# Fitting a helical minibinder to a tetratricopeptide repeat protein

A phenylalanine sits in a short loop between two helices of our target, a tetratricopeptide repeat protein from Enterobacterales. A 67-residue minibinder meets this ring and the surrounding surface with its first and third helices.

Target sequence: MLYKNGLLKDARCDKIMDLLNSSAQKDFELAYLNIGNLYSTGECVNRDMHEAVIWWEKASIKNNGQAEFNLAGAYMRGDGVFPDSGMADIYLKKSCSHGYAGACDLLKNNIHY

Starting binder: MERSRRARRDAEEQIAALEEELEENDVSSEEAREVIRRFRRRIESGSPDELGELSLRFAIEIAEFLV

Here is the predicted structure of the unmutated complex.
């Protein structure tokens, strides 16, 4: 075997990021969402909520409701952004209008920001 | 409903792009084709809220054929 387990894991993460970045270059919204998600968890990259917010904003430009739900949470907690309940409310409403059922359920059940 | 169809179409286009990546790296195994067929079926039958996770899982599985 010409590699260690750590080197194989690094090669896999490198390929995953290459595939996602290639999809992002084609402007696919799910690639933007998933790069943001990787930064939010620190899988394959160092965790960085500021980067996660940047990538989720790209998905939000494509009206991705899950990314907008994630952005609402980031603004509510001040995670990667300065906390801003007004921005959180804006993104939660966008998330629902763009088809993310979780956001609509929060709004429908009188869960307020 | 319109957002659901657009998100599914984007997922299908990502699958097609990953198929092209496999072809460019001379990966034509039946195992890789079965992974692609499995994810296409799951995208069609899954809820719109699952598409992000499915898309990421797909990229992870395809990456194993390319390393």
């Amino acid at each position: 075997m010409l590699y260690k387990n750590g080197l194989l894991k690094d090669a896999r993460c490198d390929k995953i990021m290459d595939l996602l970045n290639s999809s992002a270059q084609k402007d696919f919204e799910l690639a933007y969402l998933n790069i943001g998600n990787l930064y939010s968890t620190g899988e394959c990259v160092n965790r960085d909520m500021h980067e996660a917010v940047i990538w989720w904003e790209k998905a939000s430009i494509k009206n991705n409701g899950q990314a907008e739900f994630n952005l609402a949470g980031a603004y509510m907690r001040g995670d990667g952004v300065f906390p801003d309940s007004g921005m959180a409310d804006i993104y939660l409403k966008k998330s629902c209008s763009h088809g993310y059922a979780g956001a609509c359920d929060l709004l429908k059940n009188n869960i307020h920001y | 409903m319109e957002r659901s169809r657009r998100a599914r179409r984007d997922a299908e286009e990502q699958i097609a792009a990953l198929e092209e990546e496999l072809e460019e790296n001379d990966v034509s195994s039946e195992e890789a084709r079965e992974v692609i067929r499995r994810f296409r079926r799951r995208i069609e039958s899954g809820s719109p809220d699952e598409l992000g996770e499915l898309s990421l899982r797909f990229a992870i599985e395809i990456a194993e054929f390319l390393v």

All structures and outcomes here reflect how a prediction model sees the interface, and none comes from an experiment. Each mutant carries one binder substitution and is compared with the template, the best design up to that point.

## The two ends of helix 3

The first mutant, p.Asp49Trp, comes out behind in the prediction. Asp49, near the start of helix 3, rests against the target's Tyr100. Tryptophan could in principle stack on that ring, but the model cannot place this mutant reliably.

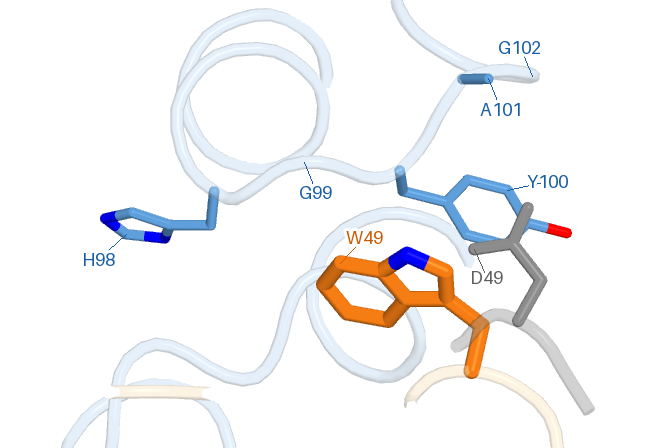
The p.Asp49Trp substitution, with the old side chain in gray, the new one in orange and target residues His98 to Gly102 in blue. Here and below, any dashes link polar atoms that lie close in one sampled model; some don't hold up in repeat predictions, and the text doesn't count them.

Next door, p.Pro48Gln leaves computed binding about level. Proline has no steady partner, whereas glutamine hydrogen-bonds to the backbone of target His98. The extra bond brings no clear benefit, so Pro48 stays.

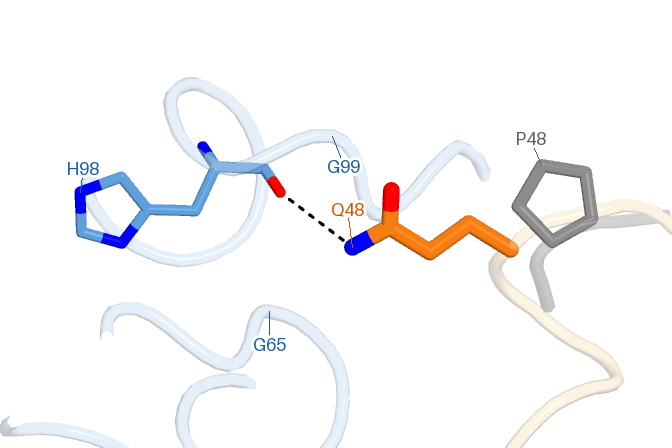
The p.Pro48Gln substitution beside target Gly65, His98 and Gly99.

At the helix's other end, p.Leu66Ala is expected to hurt badly. Leucine lies against target Lys15 and Leu19, and with alanine no dependable binding mode emerges. A lone methyl group probably covers too little of this patch.

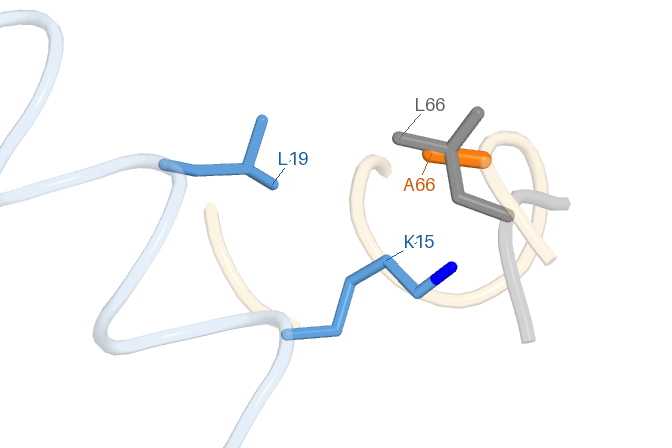
The p.Leu66Ala substitution with target Lys15 and Leu19.

## The Phe28 loop and its flanking helices

On binder helix 1, p.Glu13Met sends computed binding down. Glu13 leans on target Phe28, and although methionine often suits aromatic neighbors, the mutant's placement is uncertain. The contacts do not explain why.

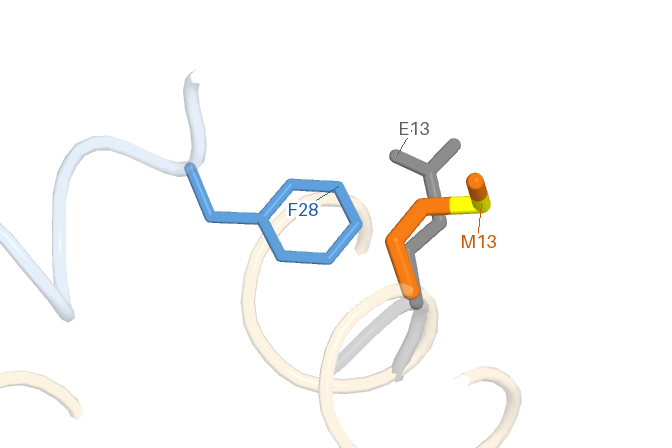
The p.Glu13Met mutant laid onto the template's pose, next to target Phe28.

In the middle of helix 3, p.Leu56Met makes little difference to the prediction. Leucine touches target Asn34, while the longer, more flexible methionine also reaches Leu20 and Leu38. The wider reach is tolerated, but the template keeps leucine.

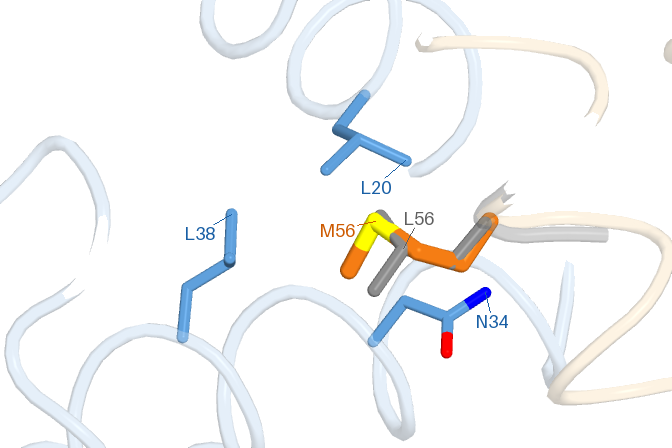
The p.Leu56Met substitution among target Leu20, Asn34 and Leu38.

The charge reversal p.Glu21Lys, on helix 1, falls behind in the prediction. Glutamate sits against target Leu19. Lysine instead touches target Phe28 and hydrogen-bonds to the backbone of Lys26 and Asp27. The whole binder sits differently, so these bonds belong to another, apparently less favorable arrangement.

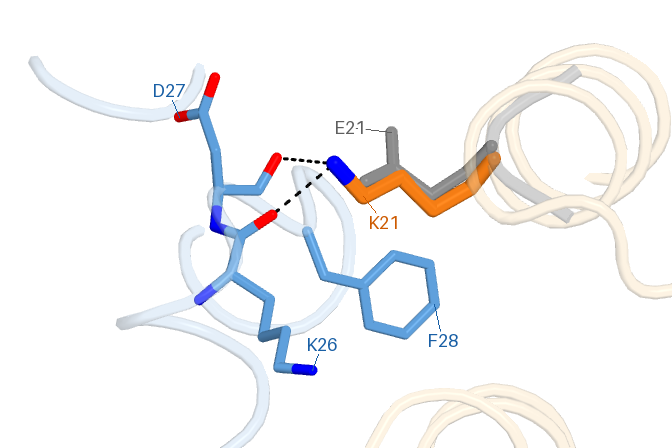
The p.Glu21Lys substitution near target Lys26, Asp27 and Phe28, with the old binder laid onto the new pose.

With p.Ala17Arg, computed binding drops sharply. Ala17 on helix 1 contacts target Lys26, and the arginine mutant finds no convincing fit. Bringing a positive charge close to that lysine is a plausible cause.

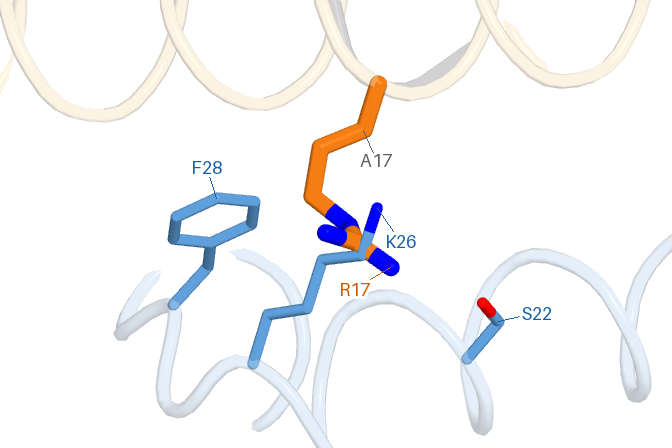
The p.Ala17Arg mutant laid onto the template's pose, with target Ser22, Lys26 and Phe28.

Back on helix 3, p.Leu56Asp comes out far behind in the prediction. Leucine's contact with target Asn34 gives way to an ill-defined complex. Aspartate is costly to strip of water, which likely matters beside the target's Leu20 and Leu38.

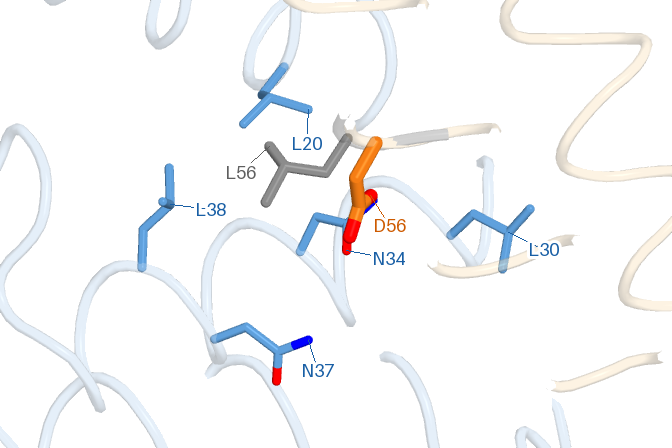
The p.Leu56Asp mutant laid onto the template's pose, with target Leu20, Leu30, Asn34, Asn37 and Leu38.

The uncharged p.Leu56Thr is also expected to hurt greatly. The binder again lacks a reliable position against target Asn34, so charge cannot be the whole story. Threonine is short, polar and a weaker helix former, and the series suggests this position needs a longer nonpolar side chain.

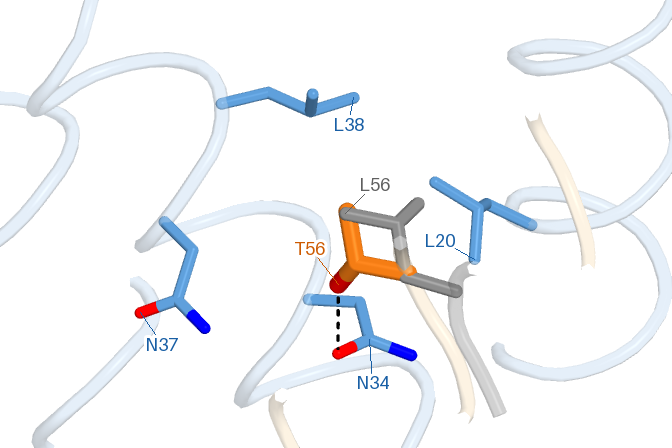
The p.Leu56Thr substitution with target Leu20, Asn34, Asn37 and Leu38.

## The early turns of helix 3

Computed binding goes down with p.Asp49Tyr. As with tryptophan, replacing the aspartate beside target Tyr100 leaves the docking in doubt. The rings may be too bulky, or the negative charge may be useful near the helix's amino end.

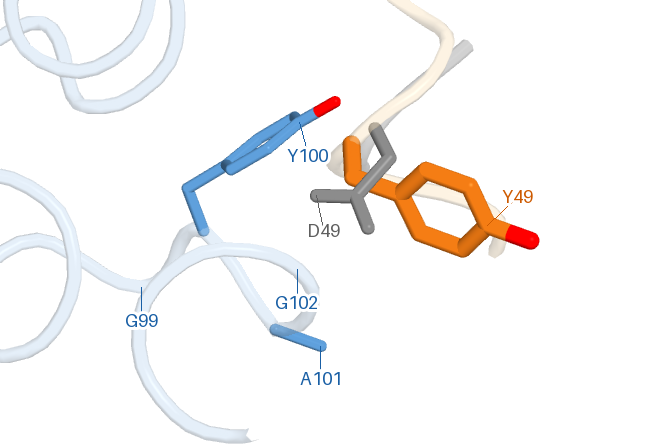
The p.Asp49Tyr substitution beside target residues Gly99 to Gly102, including Tyr100.

One turn along, p.Gly52Ile lands far behind in the prediction. The backbone of Gly52 hydrogen-bonds to target Asn34, and the mutant has no trustworthy placement. Glycine allows a very close approach, which a branched side chain probably blocks.

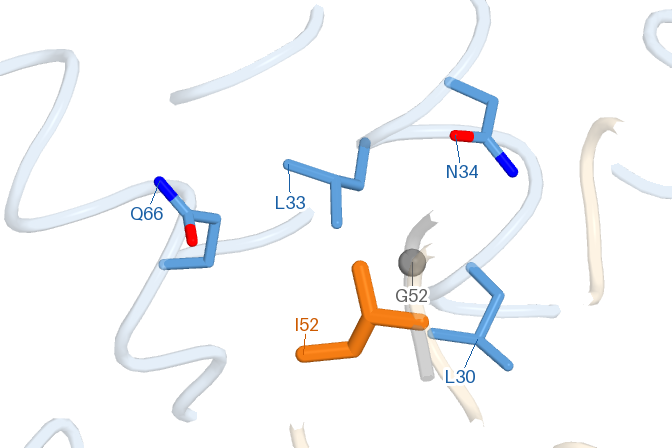
The p.Gly52Ile substitution among target Leu30, Leu33, Asn34 and Gln66.

## Along the target helix that carries Leu19

The p.Glu21Leu mutant is expected to hurt severely. Glu21 touches target Leu19, so leucine looks like a natural partner, yet the model cannot settle on a complex. Since lysine also loses ground, the negative charge may matter, though the contacts do not show how.

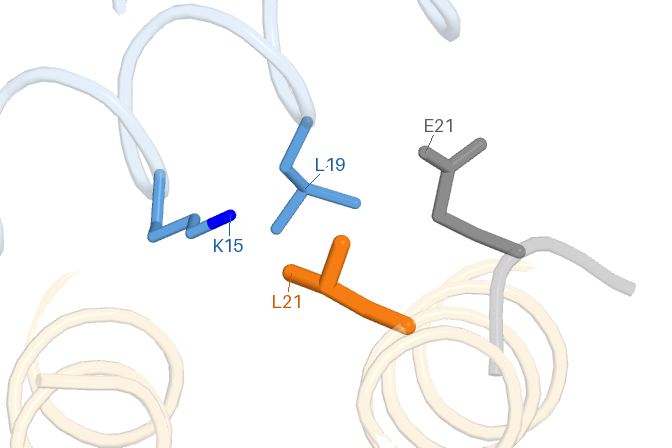
The p.Glu21Leu substitution with target Lys15 and Leu19.

The p.Ala17Tyr mutant comes out ahead in the prediction and becomes the template. Where alanine meets only target Lys26, tyrosine also lies against Ser22 and Phe28, and binder Gln14 gains a hydrogen bond to target Ser23. There is evidently room here, so arginine's trouble was more likely charge or shape than size.

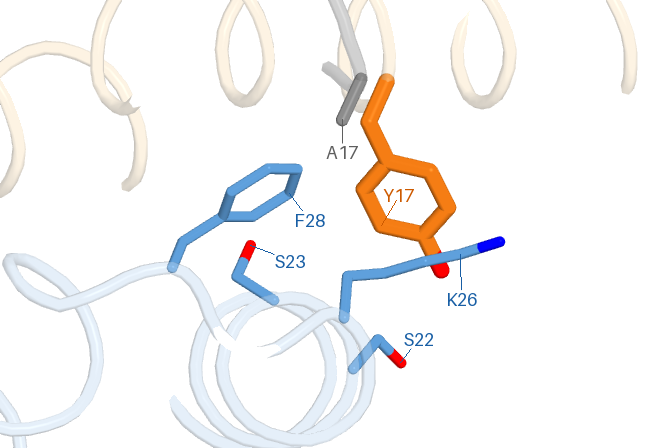
The p.Ala17Tyr substitution with target Ser22, Ser23, Lys26 and Phe28.

Adding p.Ala59Val on helix 3 raises computed binding, and it too is carried forward. Alanine only grazes target Leu19 and Leu20, while valine nestles against both and against Ile16. Its two extra methyl groups seem to fill a hydrophobic gap.

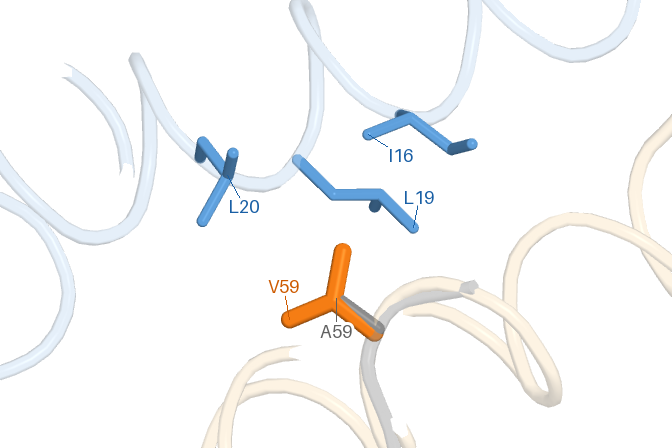
The p.Ala59Val substitution with target Ile16, Leu19 and Leu20.

## Around the edges of the interface

Near the start of helix 1, p.Arg3Tyr is a draw in the prediction. In this template Arg3 just brushes target His98, whereas tyrosine rests on His98 and Gly99. Binder Arg6 gains a hydrogen bond to the backbone of target Asn63, and binder Asp49 now touches target Ala101 and bonds to its backbone. These additions yield no clear advantage, and Arg3 stays.

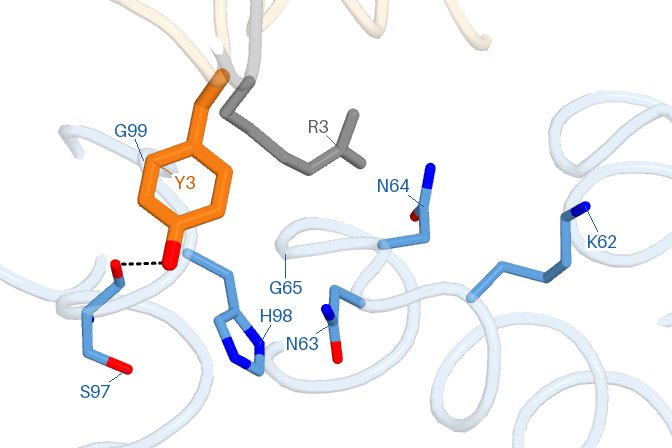
The p.Arg3Tyr substitution near target Lys62 to Gly65 and Ser97 to Gly99.

With p.Leu66Gly, computed binding goes down. Glycine loses target Leu19 and hardly reaches Lys15. Binder Val67 also slips off that lysine, although binder Asp49 gains a hydrogen bond to the backbone of target Ala101. Lost nonpolar coverage is again the likely cause. The drop is smaller than with alanine, but the templates differ, so this does not make glycine the better residue.

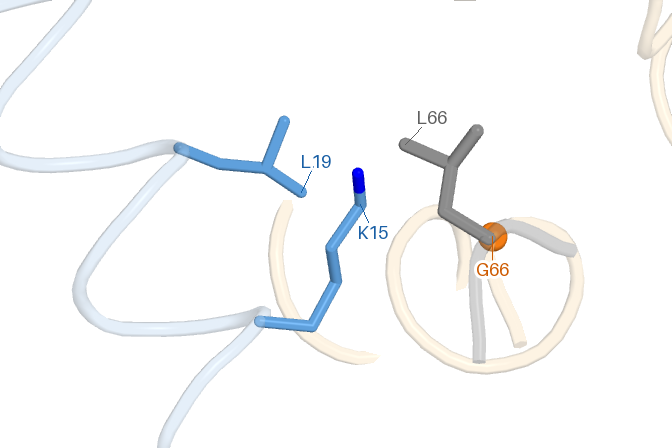
The p.Leu66Gly substitution with target Lys15 and Leu19.

Early in helix 3, p.Leu51Met is expected to help, and it is kept. Leucine only skims target Leu30, while methionine settles against it, perhaps because an unbranched chain bends into place more easily. The gain comes even though binder Ile62 loses its contact with target Leu19.

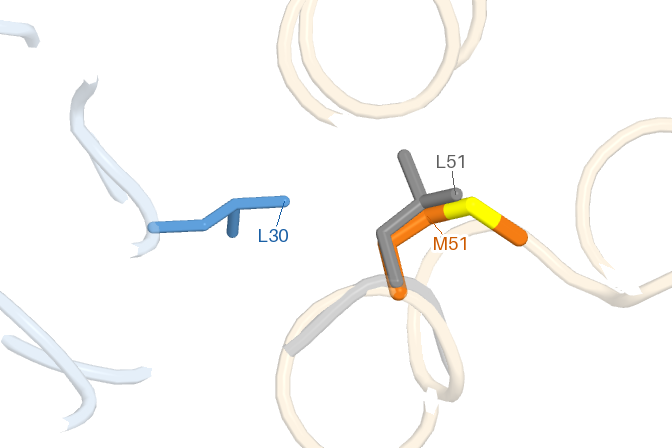
The p.Leu51Met substitution beside target Leu30.

## The interface as a whole

The best design combines p.Ala17Tyr, p.Ala59Val and p.Leu51Met. It comes out far ahead of the starting binder in the prediction, with a confidently modelled interface.

Final binder: MERSRRARRDAEEQIAYLEEELEENDVSSEEAREVIRRFRRRIESGSPDEMGELSLRFVIEIAEFLV

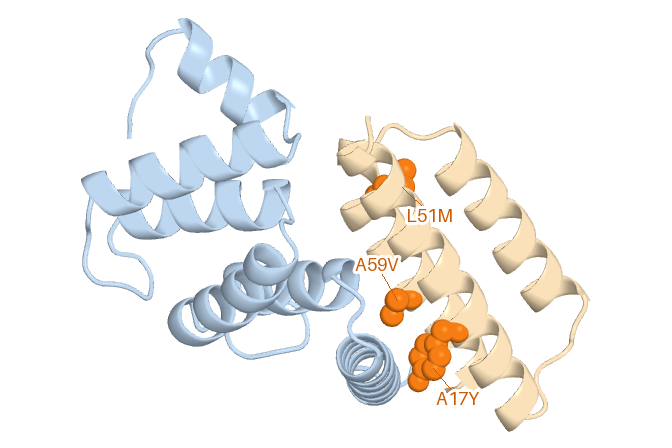
The final complex, with the target in pale blue, the binder in pale orange and the substituted side chains Tyr17, Met51 and Val59 as orange spheres.

The predictions favor a largely nonpolar face on helix 3. That means a compact branched residue at binder position 59 for target Ile16, Leu19 and Leu20, methionine at 51 for target Leu30, leucine or methionine at 56 beside target Asn34, and leucine at 66 across target Lys15 and Leu19. Glycine suits position 52, where the backbone itself meets the target.

On helix 1, they favor tyrosine at 17, spanning target Ser22, Lys26 and Phe28 and hydrogen-bonding to that serine in the final model. Polar links complete that model, including binder Gln14 to target Ser23 and salt bridges from binder Arg3 and Glu64 to target Glu29 and Arg12, respectively, though their individual worth is not established.

The predictions argue against bulk at binder position 52, short polar residues at 56, trimming 66, arginine at 17 and large aromatics at 49. They also prefer the glutamates at 13 and 21 to the replacements tried. Extra contacts alone are not enough: the computed gains come where a lightly engaged side chain gives way to an uncharged one that fits the neighboring surface more closely.